Interviewer: This site on a CheW domain protein from Kangiellaceae mixes greasy side chains, charged groups and polar backbone. How can a minibinder suit them all?

The target: MTDTVKDVYSFLIPMIENSLLLPNATVAEIVPFMNVDLAENAESSDDWQIGQIIWRNIKIPVVSLERIQGKKDLGELRRSRIAIVYTLNSNQDVPYVAIMVQGIPRLVPVDEDNGKMLEEELPTGVKAWVDLDGRKALIPDLDLIENMLVERV

The starting binder: SRILELLRESAPNDDEFDRYNSPPTASLFRFARKAKAAIERNPELLAEFAEAFREEFGGEDALEDLAELIRNV

Computed backbone of the complex, before any changes:
């Protein structure tokens, strides 16, 4: 007998080569890149922390998941958006992280039938690769990202 | 399934997970609900809401993006 597991309503948010998949309440807001105080060497370095944003009077670090994975490309910054997400461990030093994204989120229900785990190597910062109705997405390792940011506080 | 487990682990806590099985609380969907209600009463407001959406959430096709979000609320 199979217990019915409730759908998880999630945002599927465009990234440079794939999509970001997170539960909808984990995403606090999506804002334009123009609000970011970009670090001077963000485009020329390999650093994954690319700047900061003031949001609701909180200074929030902005990260590139692509850079955390070991890639250099930031895409076209002026067309980018920033997904502000909650961190998971109630850490007062890093209550939120801002993730660079490349488009408007779609709200999708994820259930036992529409998603598949992909058997691909997990780069740094990626907890899983999934296929959701033919769309490749990553579930980020938010605990790792939080720990990386805490080390810089 | 494994995917659902990972998504639940990516939510702030278990009490907030139950909230996710109710109407979305993200600011995008709050904006979309407000816009839908206003546009239904006054279709002339569509352009105004599309511009406000572009200002707050970005994107080059704000009208199409807003229309998609409104369909989901």
């Amino acid at each position: 007998m199979t217990d019915t597991v409730k759908d998880v309503y999630s945002f599927l948010i465009p990234m440079i080569e794939n999509s970001l998949l997170l539960p909808n309440a984990t995403v606090a807001e999506i804002v334009p890149f123009m609000n970011v105080d970009l670090a001077e060497n963000a485009e020329s370095s390999d650093d994954w922390q690319i700047g900061q944003i003031i949001w609701r009077n909180i200074k929030i670090p902005v990260v590139s998941l692509e850079r955390i994975q070991g890639k250099k490309d930031l895409g076209e910054l002026r067309r980018s958006r920033i997904a502000i997400v909650y961190t998971l461990n109630s850490n007062q030093d890093v209550p939120y992280v801002a993730i660079m994204v490349q488009g408007i989120p779609r709200l999708v229900p994820v259930d036992e039938d529409n998603g598949k785990m992909l058997e691909e190597e997990l780069p740094t910062g990626v907890k899983a690769w999934v296929d959701l109705d033919g769309r490749k997405a990553l579930i980020p390792d938010l605990d790792l990202i939080e720990n990386m940011l805490v080390e810089r506080v | 399934s494994r995917i659902l487990e990972l998504l639940r682990e990516s939510a702030p806590n278990d009490d907030e997970f139950d909230r996710y099985n109710s109407p979305p609380t993200a600011s995008l969907f709050r904006f979309a609900r407000k816009a839908k209600a206003a546009i239904e009463r006054n279709p002339e407001l569509l352009a105004e809401f599309a511009e406000a959406f572009r200002e707050e959430f970005g994107g080059e096709d704000a009208l199409e993006d807003l229309a998609e979000l409104i369909r989901n609320v």

Designer: It must cover the nonpolar surface without stranding polar groups. The structures and binding outcomes here are all predictions, with no measurements behind them.

Interviewer: What is the expected outcome of the first mutation, E60->G?

Designer: Probably about the same binding, so the starting design remains the parent. Glycine gives up this binder loop's salt bridge to target R79, which therefore seems dispensable.

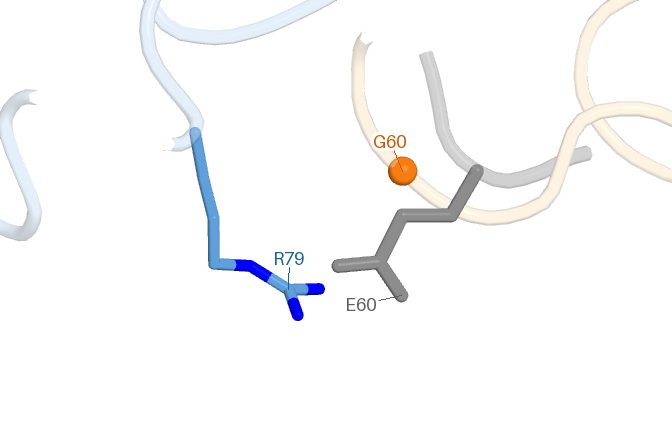
E60->G beside target R79, with the old side chain gray, the new one orange and target residues blue. Here and below, any dashes link polar atoms that lie close in one sampled model; the description keeps to bonds found in a majority of the models.

Interviewer: Could F53->K loosen the binder's grip?

Designer: Yes, the predicted grip loosens. F53, in the binder's third helix, only grazes target I104, and the lysine variant has no reliable pose. The ring may help support the binder's fold.

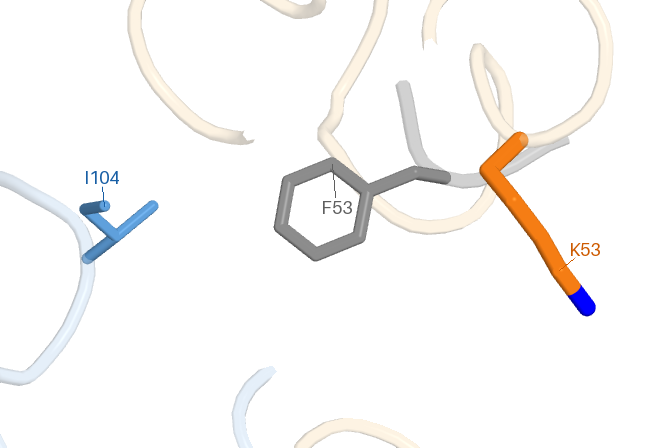
F53->K near target I104.

Interviewer: Is predicted binding better or worse with L4->W + F53->L + E56->I?

Designer: Worse, most likely, with the pose uncertain. In the parent's first helix, L4 rests against target V8, V110 and D111, where tryptophan may be too bulky. The other mutations shrink F53 and remove a like charge near target E29, so the cause stays open.

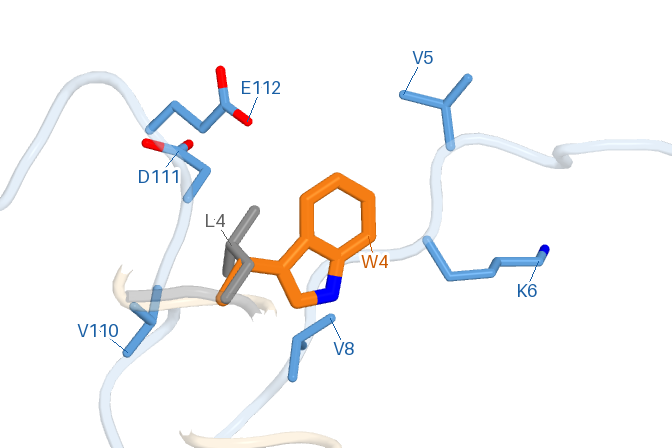
L4->W among target V8, V110 and D111.

Interviewer: What should we expect from E9->D + G59->A?

Designer: Probably diminished binding, without a dependable pose. Binder E9 just brushes target L88 and K127, and G59 brushes target R81, which explains little. Aspartate may weaken the helix, or alanine may strain the loop.

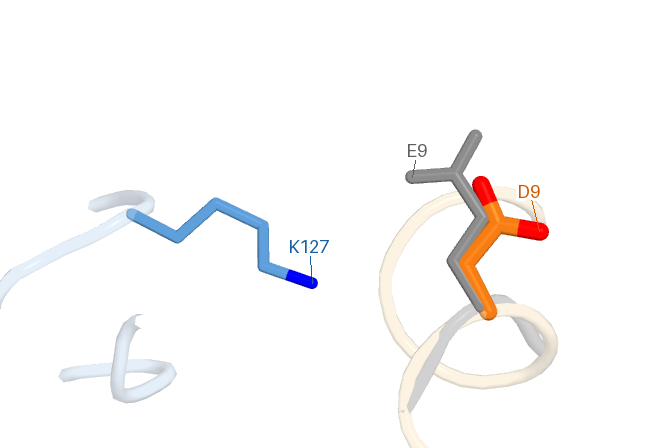
E9->D near target K127.

Interviewer: Could R2->H + F29->E + E60->V cost some grip?

Designer: Yes, a looser grip is predicted, and no pose is convincing. The binder replaces R2 against target M117 and loses its bridge to target R79. My suspect is the charge replacing F29, whose ring sits on nonpolar target F11 and L107.

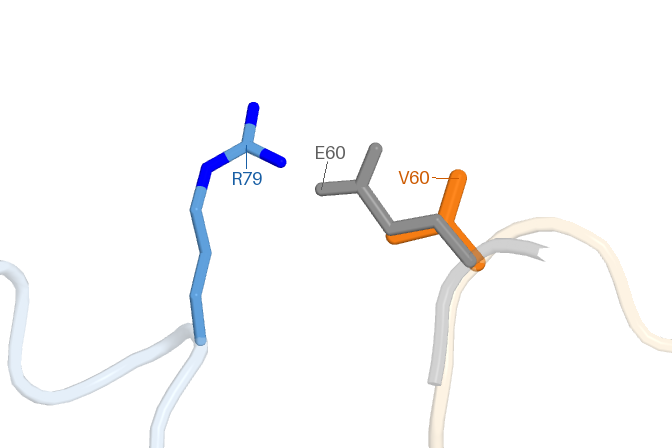
E60->V near target R79, with the variant overlaid on the parent's pose.

Interviewer: Which way is binding expected to go with R8->M + F29->L + D65->E?

Designer: Down, most likely, with the placement unresolved. In the parent, R8 meets target V8 and D65 meets target I104. Leucine keeps binder position 29 greasy but may cover less than the ring, though any of these mutations could be responsible.

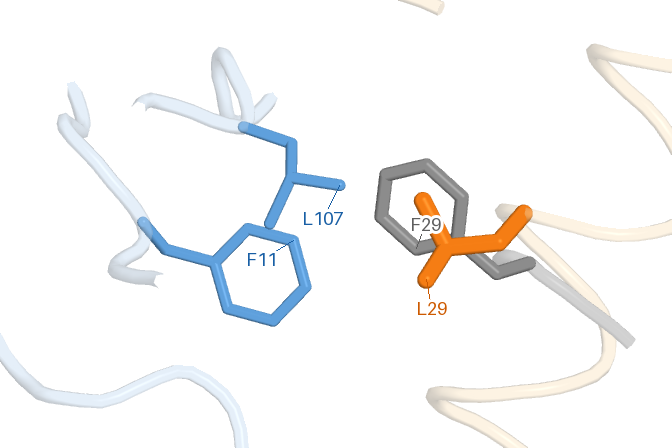
F29->L beside target F11 and L107.

Interviewer: What is the forecast for F29->Y + E56->P + G58->D?

Designer: Probably greatly diminished binding, and no trustworthy pose. Tyrosine adds a hydroxyl at a greasy contact, and proline can break the third helix. Aspartate may also distort the loop where binder G58 makes a backbone hydrogen bond to target R81.

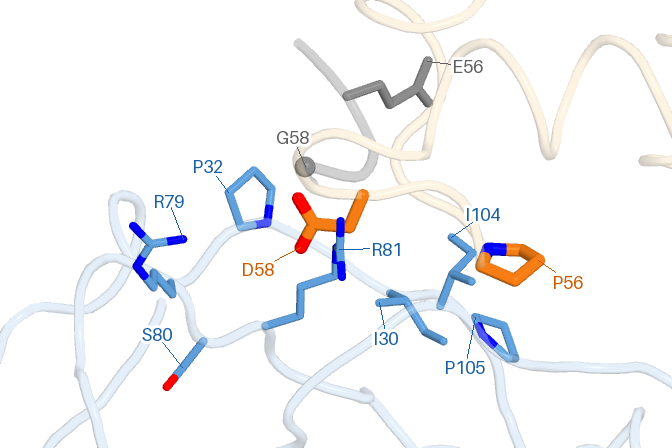
E56->P + G58->D near target P32, R81 and I104, with the variant overlaid on the parent's pose.

Interviewer: Could S27->Y weaken the hold?

Designer: Yes, the modelled hold weakens and the pose becomes doubtful. This serine in the second helix lies just within reach of target A28 and E29, perhaps with too little room for a ring.

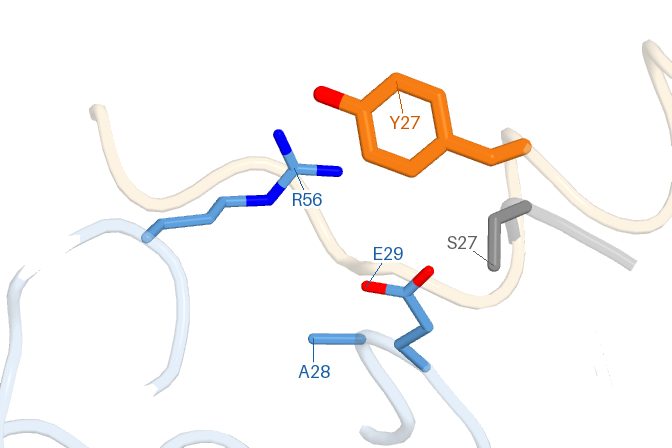
S27->Y near target A28, E29 and R56, with the variant overlaid on the parent's pose.

Interviewer: How is binding predicted to fare with R2->W + I3->Y + L7->M?

Designer: Worse, most likely, with no settled pose. Binder R2 and I3 lie against target M117, while L7 nestles among target V8, L21, L22, P23, V110 and I139. Larger rings and a flexible methionine may spoil that fit.

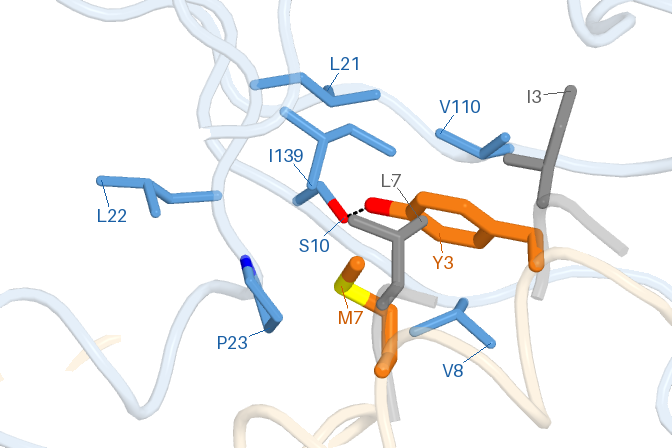
I3->Y + L7->M near target V8, L21, P23, V110 and I139.

Interviewer: What outcome is expected for L69->F?

Designer: Probably much weaker binding, without a credible pose. L69, in the fourth helix, has only slight contact with target P105, too little to explain this. The ring may crowd the binder's own core.

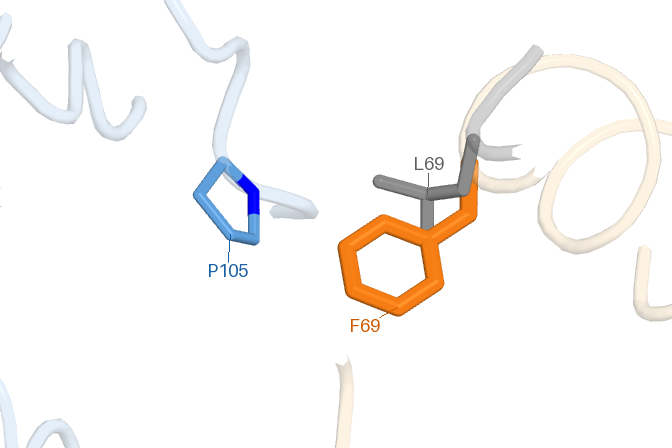
L69->F near target P105, with the variant overlaid on the parent's pose.

Interviewer: Could D15->A + D18->G + N21->P cost the binder some grip?

Designer: No, the predicted grip tightens, and this becomes the parent. Neither aspartate in this binder loop has a lasting target contact. Now G18 makes a backbone hydrogen bond to target N24, while A15 and P21 touch the target lightly. Binder F17 pairs its backbone with target Y9 and rests on target P23, which binder S10 leaves, and binder R19 settles against target Y9. Glycine's freedom and proline's stiffness may together shape the loop to fit.

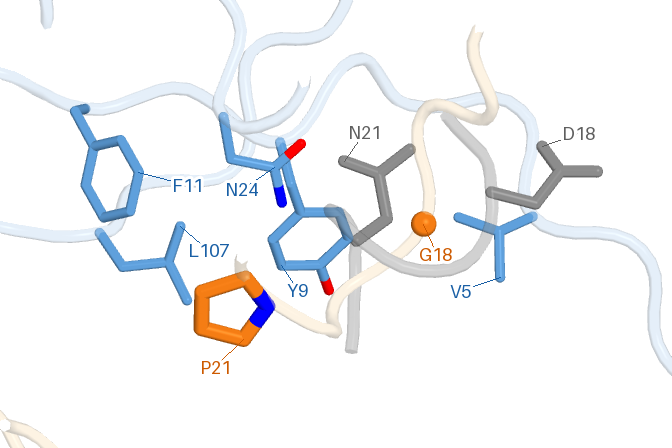
N21->P + D18->G near target Y9, F11 and N24, with the earlier binder overlaid on the variant's pose.

Interviewer: Is modelled binding better or worse with T25->V?

Designer: Better, most likely, and it is carried forward. Both side chains lie against target F11, but valine swaps a hydroxyl for a methyl, which plausibly suits the ring. Elsewhere, binder S10 regains target P23, and binder R8 loses a hydrogen bond to the backbone of target K6.

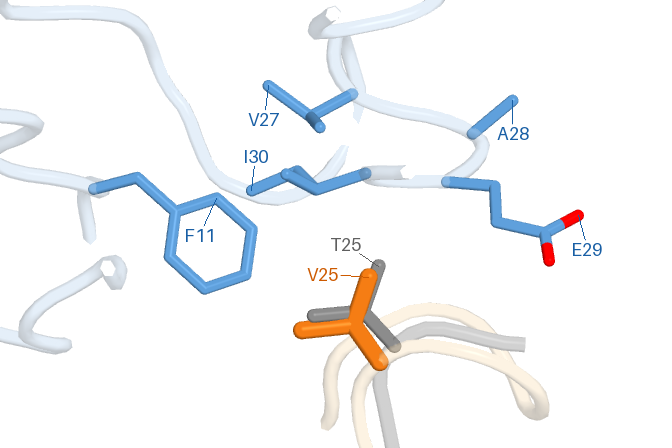
T25->V beside target F11, V27 and A28.

Interviewer: What is expected of R19->A + E60->G?

Designer: Probably diminished binding, so the parent stays. Alanine still meets target Y9, with less surface to offer. Glycine largely withdraws from target R78 and R79, and the salt bridge to the latter passes from binder D61 to E64. Since E60->G is neutral in the starting design, I suspect R19->A, though the parent has changed.

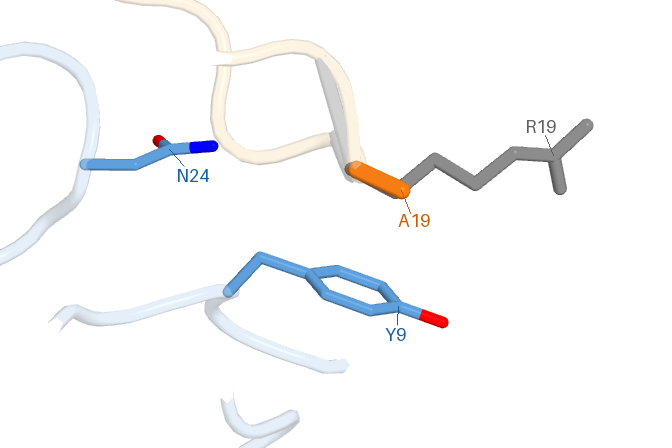
R19->A near target Y9 and N24.

Interviewer: Could S22->A + L28->F + G59->A loosen the grip?

Designer: Yes, the computed grip loosens sharply. Alanine cannot make binder S22's hydrogen bond to the backbone of target A28. Binder F28 reaches target I104 as well as P105, while A59 still only skims target R81. Despite some new contacts, binder L7 loses target V8 and P23, and binder F17 loses its backbone pairing, suggesting a shifted fit.

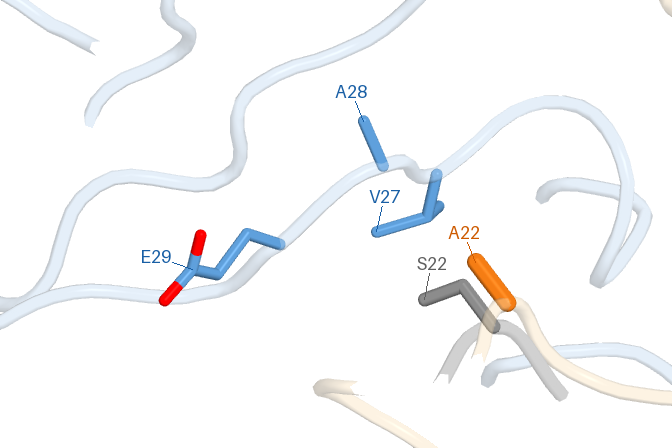
S22->A beside target V27, A28 and E29.

Interviewer: Does predicted binding get better or worse with A32->G + E56->R?

Designer: Far better, most likely, making this the parent. Neither position holds a steady target contact before or after. Yet binder F53 now leans on target R81, and binder E68 and N72 hydrogen-bond to the backbone of target I104. The helices may repack, or arginine may ease repulsion from target E29, but neither mutation is tested alone.

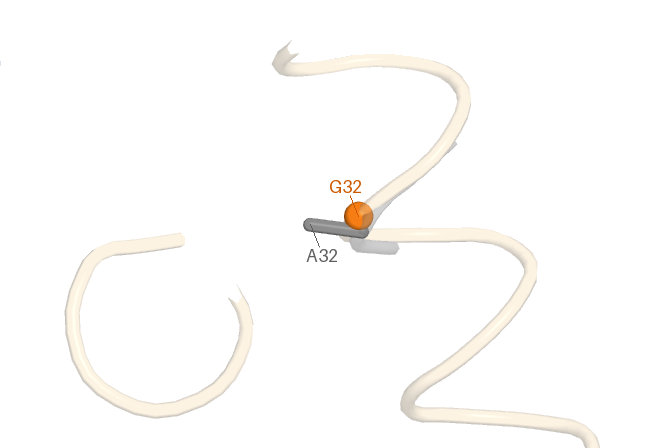
A32->G, with no target residue close enough to be drawn.

Interviewer: What is the expected outcome of L28->M + R30->D + E60->L?

Designer: Probably far weaker binding. Methionine keeps the contact with target P105, and binder position 30 stays clear of the target. Leucine lies against target R78 and R79 but cannot keep E60's salt bridge to the former. Binder L4 and R8 also lose contacts, and G18 its hydrogen bond, so the damage may be shared.

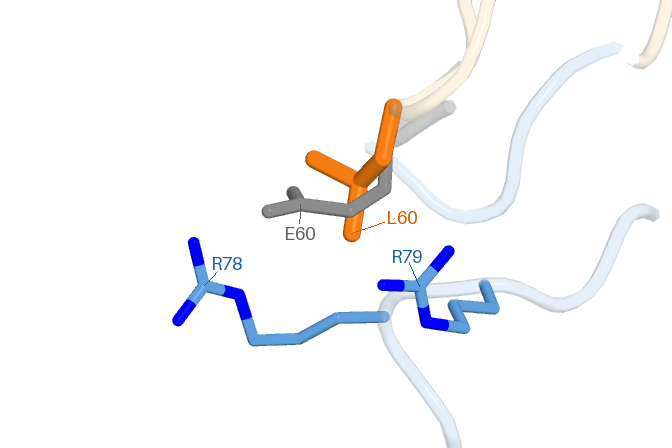
L28->M + R30->D + E60->L, showing only E60->L beside target R78 and R79.

Interviewer: Which design comes out best overall?

Designer: The one carrying D15->A + D18->G + N21->P + T25->V + A32->G + E56->R. It has a confidently modelled interface and is predicted to bind far better than the start.

Its sequence: SRILELLRESAPNDAEFGRYPSPPVASLFRFGRKAKAAIERNPELLAEFAEAFRERFGGEDALEDLAELIRNV

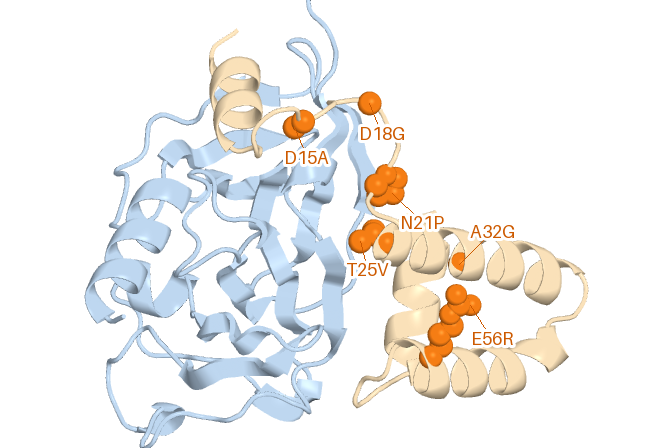
The final complex, with the target pale blue, the binder pale orange and the mutated side chains as orange spheres.

Interviewer: So what does this target want from a binder?

Designer: The predictions favor aliphatic side chains at binder positions 3, 4, 6 and 7, over the patch around target V8, V110, M117 and I139. They favor a loop whose F17, G18 and S22 hydrogen-bond to target Y9, N24 and A28, with binder R19 alongside. Target F11, P105 and L107 suit nonpolar partners, here binder V25, L28 and F29. Binder E60, E64 and D65 supply acids for target R78, R79 and R81, while binder E68 and N72 satisfy the backbone around target I104.

The predictions disfavor added rings at binder positions 27 and 69, and lysine at 53. On weaker evidence from combined mutations, avoid enlarging the first helix's contact residues, replacing binder F29 or S22, or altering the binder's loop glycines G58 and G59.